Substitutions in a minibinder against nitrate reductase

The target is nitrate reductase from Alphaproteobacteria, possibly a single domain of it.

Target sequence: MFNKKKPNVENIRNLKIIISEKYNIPENSILSIAELACHEPNCPPIETIITERNENGKVRNWRIAKPINDIQETDINNLNNSENHNH

Starting binder sequence: HLLVRFYLEISKKIYNKYRNFIKEVKRILKKYGFEFEIIPVKDSASPKMIKAFRDELKYILNLGIKRAQ

Backbone model:
């Protein structure tokens, strides 16, 4: 109950830099990060959703089953290795 | 109680141009118990980026309202 800390802004910026480089996100795209409570079965209590909305209105997103503060670079690399094969 | 946070990265030009609209969205989300933070990190702005920004704000607002219900 004592770990309800806001993510550090620098951690958020670093995450966005890593995602932007890995997935070739253009400078003219809008990037957002959300920490959301998950109420579904087999879902962690907090997940992170990263959304790119490009200037033509197309959307990509990535889901990481961790709060922002717990995300490591390997979590982002695993997303790329799995090719986002969402079943 | 508040357990959901939104972080939106936009250009400094868009942030400065739409400060009052951003403030209003923050006020509405806070009314529903959500934190909303905009991080101005990019220095580009185009008319198409403005539309994408507005669409993302609508999405965030709707998601917050839905999660509050």
């Amino acid at each position: 109950m004592f770990n309800k800390k806001k993510p550090n802004v620098e951690n958020i910026r670093n995450l966005k830099i890593i995602i932007s480089e890995k997935y070739n996100i253009p400078e003219n795209s809008i990037l957002s990060i959300a920490e959301l409570a998950c109420h579904e079965p087999n879902c962690p209590p907090i997940e992170t959703i990263i959304t790119e909305r490009n200037e033509n209105g197309k959307v990509r997103n990535w889901r990481i089953a961790k709060p922002i503060n717990d995300i490591q670079e390997t979590d982002i690399n695993n997303l790329n290795n799995s090719e986002n094969h969402n079943h | 109680h508040l357990l959901v946070r939104f972080y939106l990265e936009i250009s400094k030009k868009i942030y400065n141009k739409y400060r009052n609209f951003i403030k209003e969205v923050k006020r509405i989300l806070k009314k529903y118990g959500f934190e909303f933070e905009i991080i101005p990190v990019k220095d580009s702005a185009s008319p198409k980026m403005i539309k994408a920004f507005r669409d993302e704000l609508k999405y965030i607002l709707n998601l917050g309202i839905k999660r509050a219900q």

All structures and binding effects here come from a computer model's assessment of the interface, not from measurement.

1. Lys48Tyr changes a residue in the binder's second helix that rests against target Glu55. The substitution is predicted to be harmless, and the parent sequence, meaning the best design so far, stays as it is. The variant has no reliable pose, so the tyrosine's contacts are unknown, but a positive charge here seems dispensable.

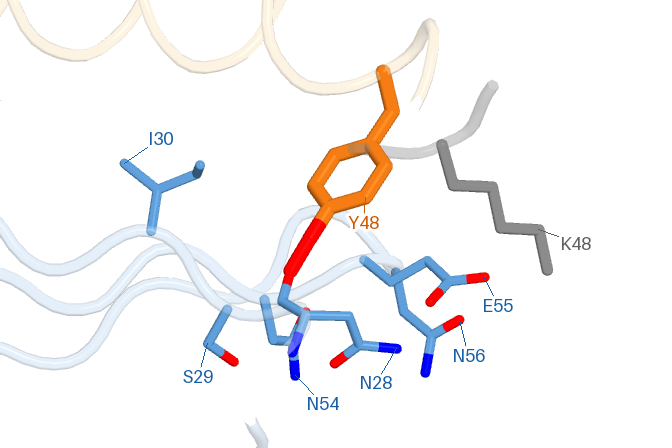
Lys48Tyr, with the old side chain gray, the new one orange and target residues, including Glu55 and Asn56, blue. Throughout, dashed lines are the polar contacts of just the one model drawn; the text counts only contacts that most of the models share.

2. Lys42Phe puts an aromatic ring at a binder loop position with no steady target contact. The predicted effect is neutral, and the parent sequence is kept. The pose shifts, yet phenylalanine also finds no lasting partner, which probably explains the indifference.

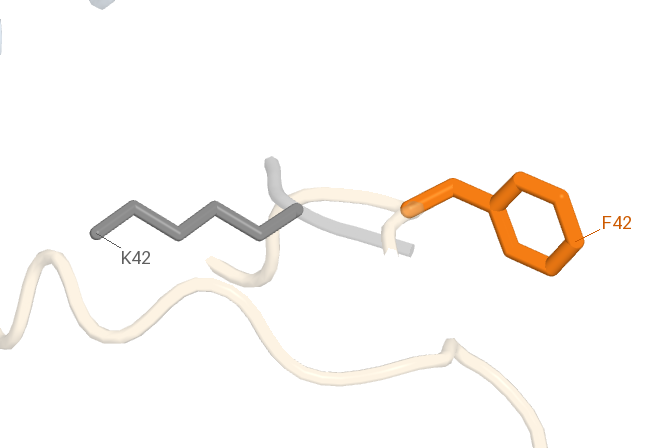
Lys42Phe, with the old binder laid onto the new pose and no target residue close enough to draw.

3. Leu3Phe enlarges a binder loop residue that grazes target Lys4 and Glu35. The variant scores about level with the parent sequence and is set aside. Phenylalanine only brushes target Glu35, Leu36 and Ala37, so the larger side chain probably buries little extra surface.

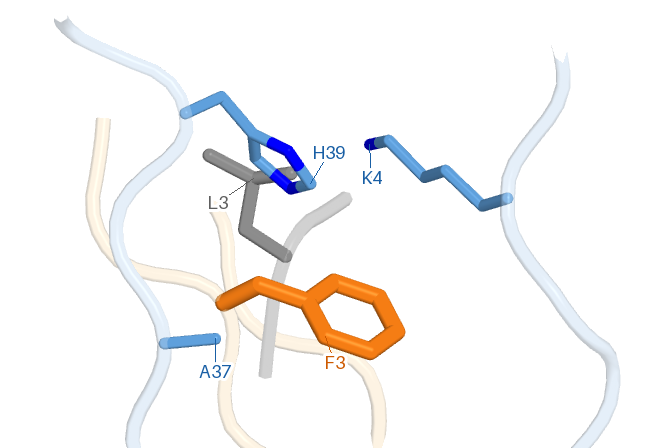
Leu3Phe beside target Lys4, Ala37 and His39.

4. Asp43Met replaces an acidic binder loop residue that has no stable contact with the target. The predicted effect is strongly positive, and Met43 enters the parent sequence. Methionine makes only glancing contact with target Glu27. Removing a negative charge near that glutamate may relieve repulsion, but the contacts alone do not explain so large a gain.

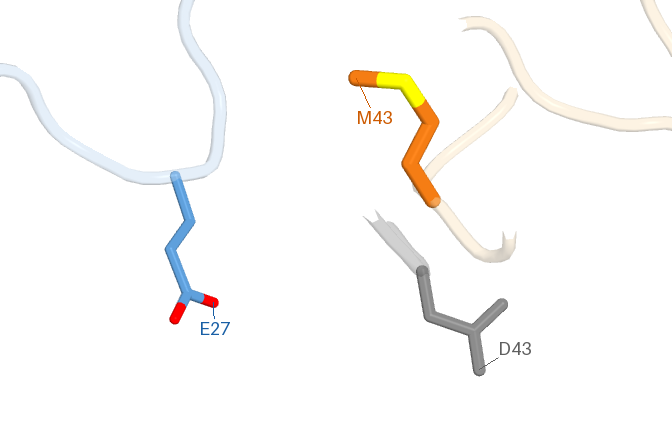
Asp43Met beside target Glu27.

5. Glu56Arg reverses a charge in the binder's second helix, where the glutamate lies against target Ile30 and Ser32, hydrogen-bonds to that serine and forms a salt bridge with target Arg53. The variant scores far below the parent sequence and is dropped. It cannot be placed on the target with confidence. A likely reason is that arginine both breaks the salt bridge and brings two positive side chains together.

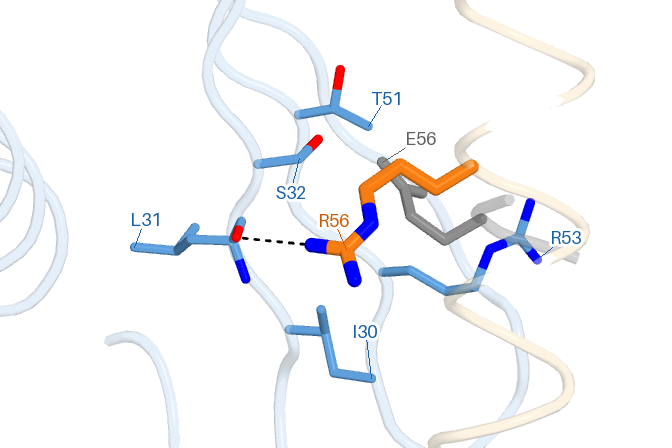
Glu56Arg with target Ile30, Ser32, Thr51 and Arg53.

6. Tyr59Thr shortens a residue of the binder's second helix that leans on target Thr51. This is predicted to be harmful, so tyrosine stays. Threonine hydrogen-bonds to target Arg53, and binder Phe6 gains contact with target Ser32, but the packing against target Thr51 is gone. The new contacts apparently cannot replace the broad surface of the ring.

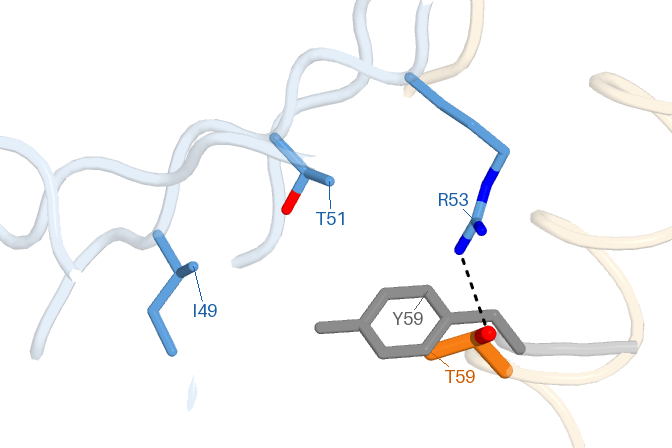
Tyr59Thr with target Ile49, Thr51 and Arg53.

7. Phe6Leu alters the binder's first strand, where the phenylalanine covers target Ala34. The predicted effect is strongly negative, and the parent sequence is unchanged. No dependable pose emerges. Alanine's tiny side chain leaves room above the target strand, which a flat ring may fill better than the smaller, branched leucine.

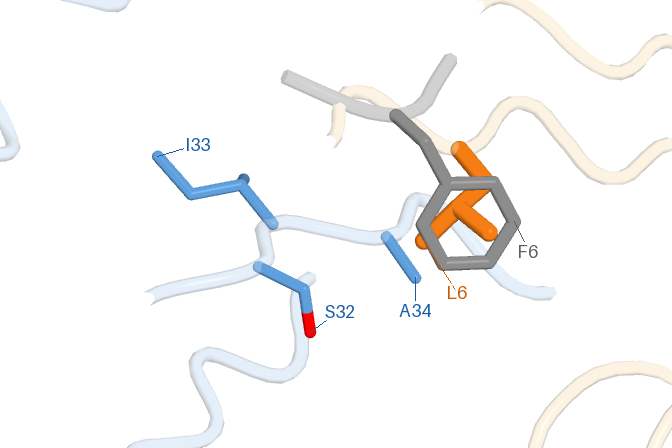
Phe6Leu with target Ser32, Ile33 and Ala34.

8. Arg67Met removes a charge near the end of the binder's second helix. On the target, the arginine touches Leu36, hydrogen-bonds to the Ala37 backbone, forms a salt bridge with Glu47 and lies near the like-charged Arg63. The substitution is predicted to be very harmful and is not kept. The resulting pose is uncertain. Methionine can mimic arginine's nonpolar stem but not its charged tip, so the polar bonds probably outweigh any repulsion from target Arg63.

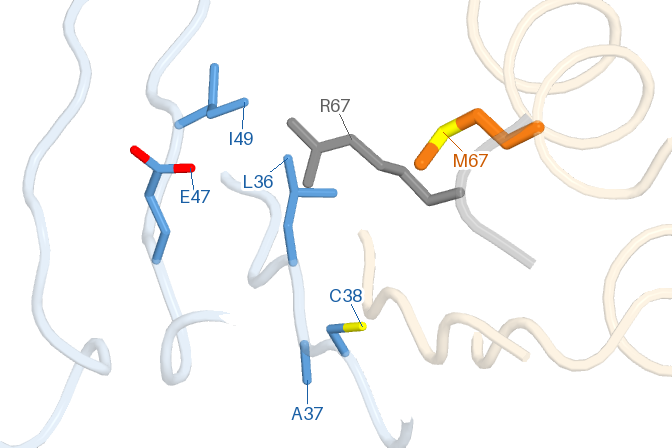
Arg67Met with target Leu36, Ala37 and Glu47.

9. Leu8Arg introduces a charge in the binder's first strand, at a residue in light contact with target Ile30 and Leu31. It scores far below the parent sequence, which retains leucine. The model finds no convincing placement. Arginine may be too long and polar for this spot, and nearby target Lys16 could repel it.

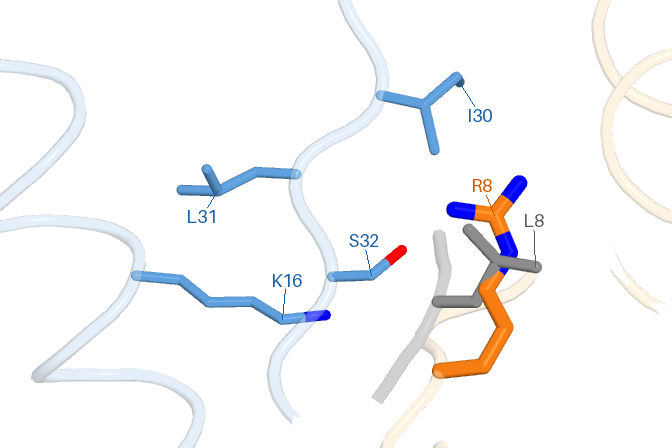
Leu8Arg with target Lys16, Ile30, Leu31 and Ser32.

10. Leu3Asp puts an acid at a binder loop position that now just skims target Glu35. The predicted effect is negative, and leucine remains. Aspartate makes a backbone-to-backbone hydrogen bond with target Ala37 and a hydrogen bond to target His39, while binder Arg5 and Tyr7 gain packing. However, binder Tyr59, Leu63 and Arg67 lose their respective interactions with target Thr51, Leu36 and Glu47. Since phenylalanine is tolerated here, the cost may come from the new polar bonds drawing the second helix out of position.

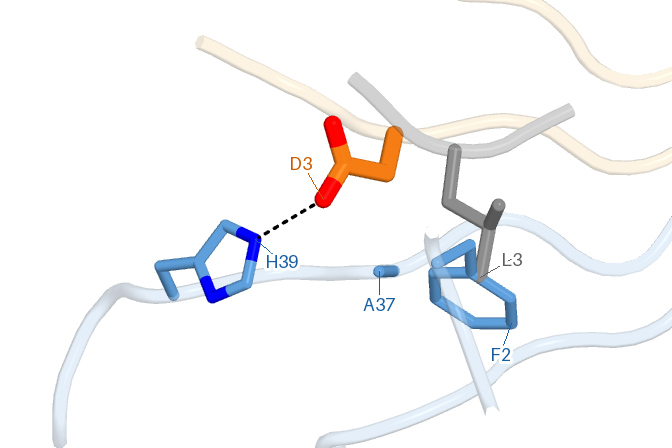
Leu3Asp with target Phe2, Ala37 and His39, the old binder laid onto the new pose.

11. Leu63Tyr changes a residue in the binder's second helix that sits against target Leu36. It is predicted to be very harmful and is discarded. With no trustworthy pose, the cause is unclear, but a snug contact between leucines may leave no room for a ring and its hydroxyl group.

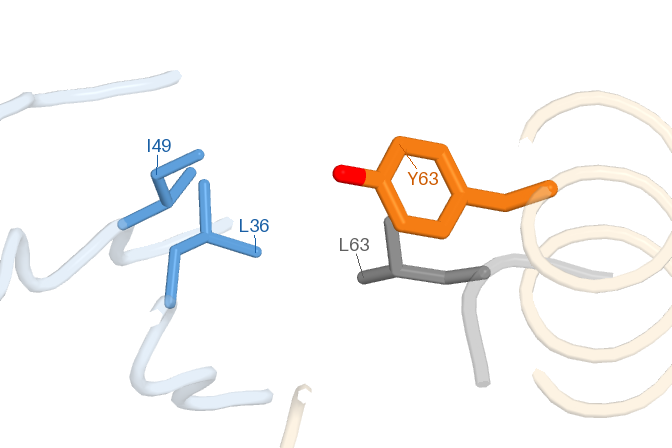
Leu63Tyr with target Leu36 and Ile49.

12. Leu2Tyr replaces a binder loop residue that contacts target Ala37. The predicted effect is neutral, so the parent sequence stands. Tyrosine keeps that contact and hydrogen-bonds to target His39. Elsewhere, binder Arg5 reaches target Pro7, and binder Glu35 forms a salt bridge with target Lys6. These additions may bring little because exposed polar groups bond about as well with water.

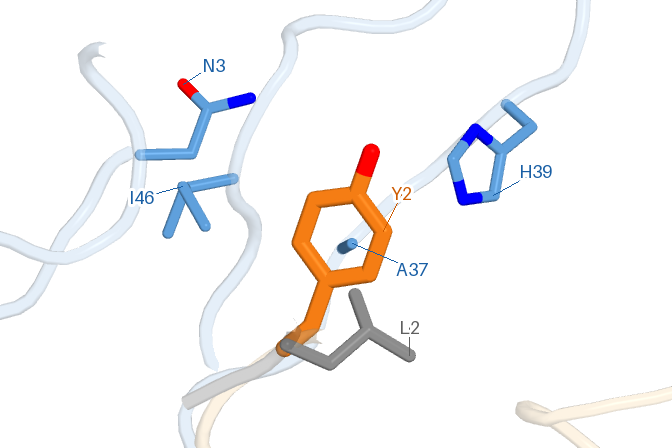
Leu2Tyr with target Asn3, Ala37, His39 and Ile46.

13. Met49Arg adds a charge in the binder's second helix, where methionine lies against target Asn28, Ile30 and Glu55. The variant scores below the parent sequence and is not carried forward. Arginine keeps only the contact with target Ile30, which binder Glu56 stops touching, although binder Ile39 gains contact with target Ile12. A flexible, uncharged side chain seems to fit this patch better.

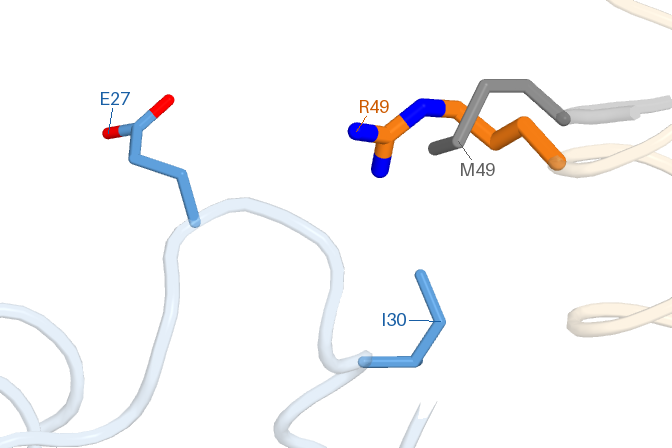
Met49Arg with target Glu27 and Ile30, the old binder laid onto the new pose.

14. Glu24Lys reverses a charge in the binder's first helix, at a position without a regular target partner. It is predicted to be harmless, and the parent sequence keeps glutamate. Lysine makes no steady contact either, so the site is probably too remote for its charge to matter.

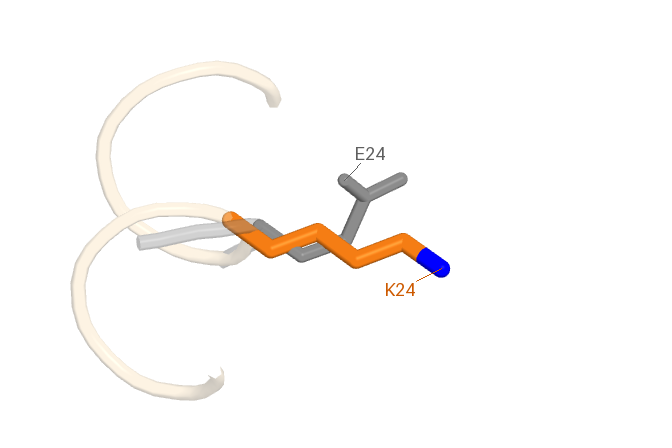
Glu24Lys, with no target residue close enough to draw.

15. Glu56Pro replaces the binder glutamate that touches target Ile30, hydrogen-bonds to target Ser32 and pairs with target Arg53. The predicted effect is negative, and Glu56 stays. Proline meets target Thr51 in a shifted pose. Contacts around the binder's N-terminus rearrange, and binder Val4 and Met49 lose target Leu36 and Asn28, respectively. Proline can distort a helix, but arginine is also harmful here, so losing the glutamate's polar bonds is the likely shared cause.

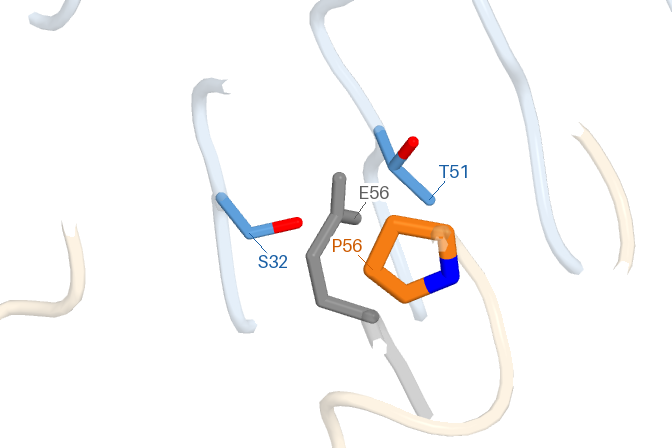
Glu56Pro with target Ser32 and Thr51, the old binder laid onto the new pose.

16. Val4Gly removes a side chain in the binder's first strand that rests on target Leu36. The variant scores far above the parent sequence and takes its place, carrying Met43 along. Glycine only grazes target Phe2, Glu35 and Leu36, and binder Leu2 loses contact with target Ala37. In exchange, binder Leu3 forms a backbone-to-backbone hydrogen bond with that alanine, binder Arg5 hydrogen-bonds to the backbone of target Lys4, and binder Tyr7 settles against target Ile33. Glycine's small size and flexibility may let its neighbors fit the target more closely.

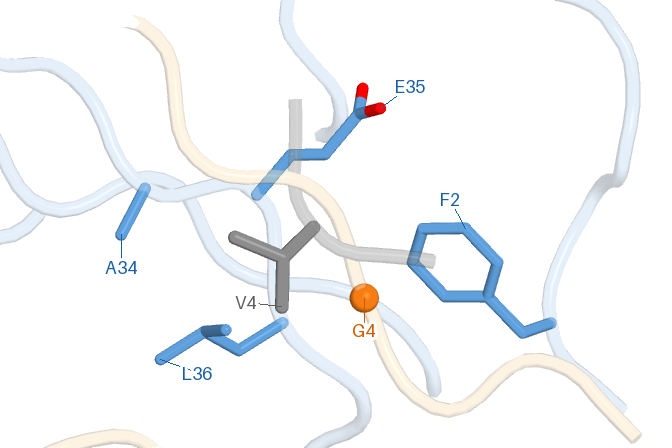
Val4Gly with target Phe2, Ala34, Glu35 and Leu36.

17. Phe53Ala trims a residue of the binder's second helix that scarcely reaches target Ile30. The substitution is predicted to be harmless but is not adopted. Alanine sits against target Ile30, while binder Met49, Glu56 and Ile60 gain contacts with target Ser29, Thr51 and Ser32, respectively. A closer approach of the helix may offset whatever the ring contributes.

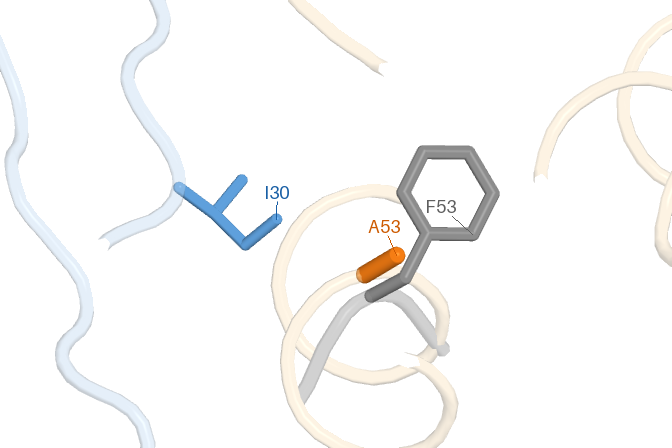
Phe53Ala beside target Ile30.

18. Tyr18Leu changes a residue in the binder's first helix that has no lasting target contact. It scores about the same as the parent sequence, which is retained. Leucine likewise has no steady partner, and the contact lost between binder Ala52 and target Arg53 appears to cost little.

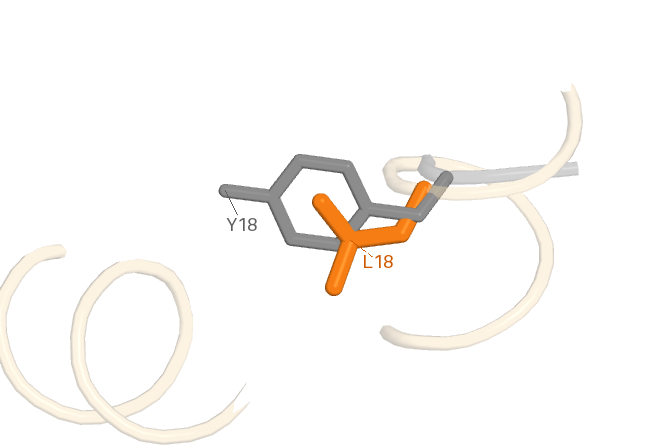
Tyr18Leu, with no target residue close enough to draw.

The best design overall is Val4Gly+Asp43Met, reached at step 16. It is predicted to bind far better than the starting sequence, and its interface is modelled with confidence.

Final binder sequence: HLLGRFYLEISKKIYNKYRNFIKEVKRILKKYGFEFEIIPVKMSASPKMIKAFRDELKYILNLGIKRAQ

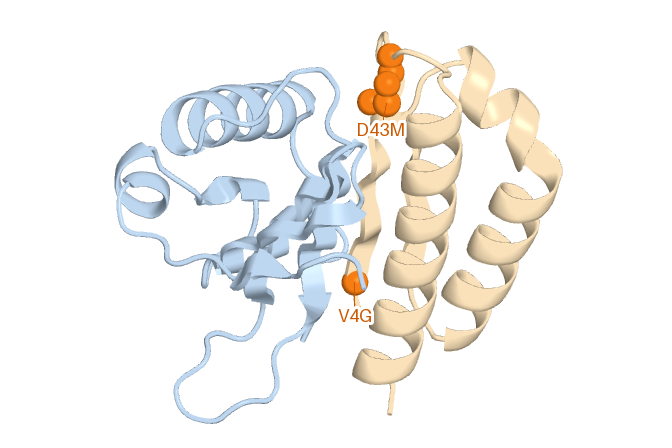
The whole final complex, with the target pale blue, the binder pale orange and the Val4Gly+Asp43Met positions as orange spheres.

The predictions favor a binder that lays a strand along target residues 31 to 37. Binder Leu3, Arg5, Tyr7 and Glu9 make backbone hydrogen bonds with target Ala37, Glu35, Ile33 and Leu31, respectively. Binder Arg5 and Glu9 add salt bridges to target Glu35 and Lys16, and binder Tyr7 nestles among target Pro7, Ile12, Ile33 and Ile68, although no step tests those side chains. Along this binder strand, glycine is preferred to valine at position 4, phenylalanine to leucine at 6, and leucine to arginine at 8.

In the binder's second helix, the predictions favor uncharged methionine at 49, glutamate at 56 facing target Ser32 and Arg53, an aromatic ring at 59 over target Thr51, compact leucine at 63 against target Leu36, and arginine at 67 reaching target Glu47. At binder loop position 43, near target Glu27, methionine is much preferred to aspartate. Binder positions 2, 18, 24, 42, 48 and 53 tolerate the substitutions tried. The changes to avoid in the binder are arginine at 8, 49 or 56, proline at 56, a bulky ring at 63, loss of the charge at 67, and aspartate at 3, whose new hydrogen bonds come with lost helix contacts.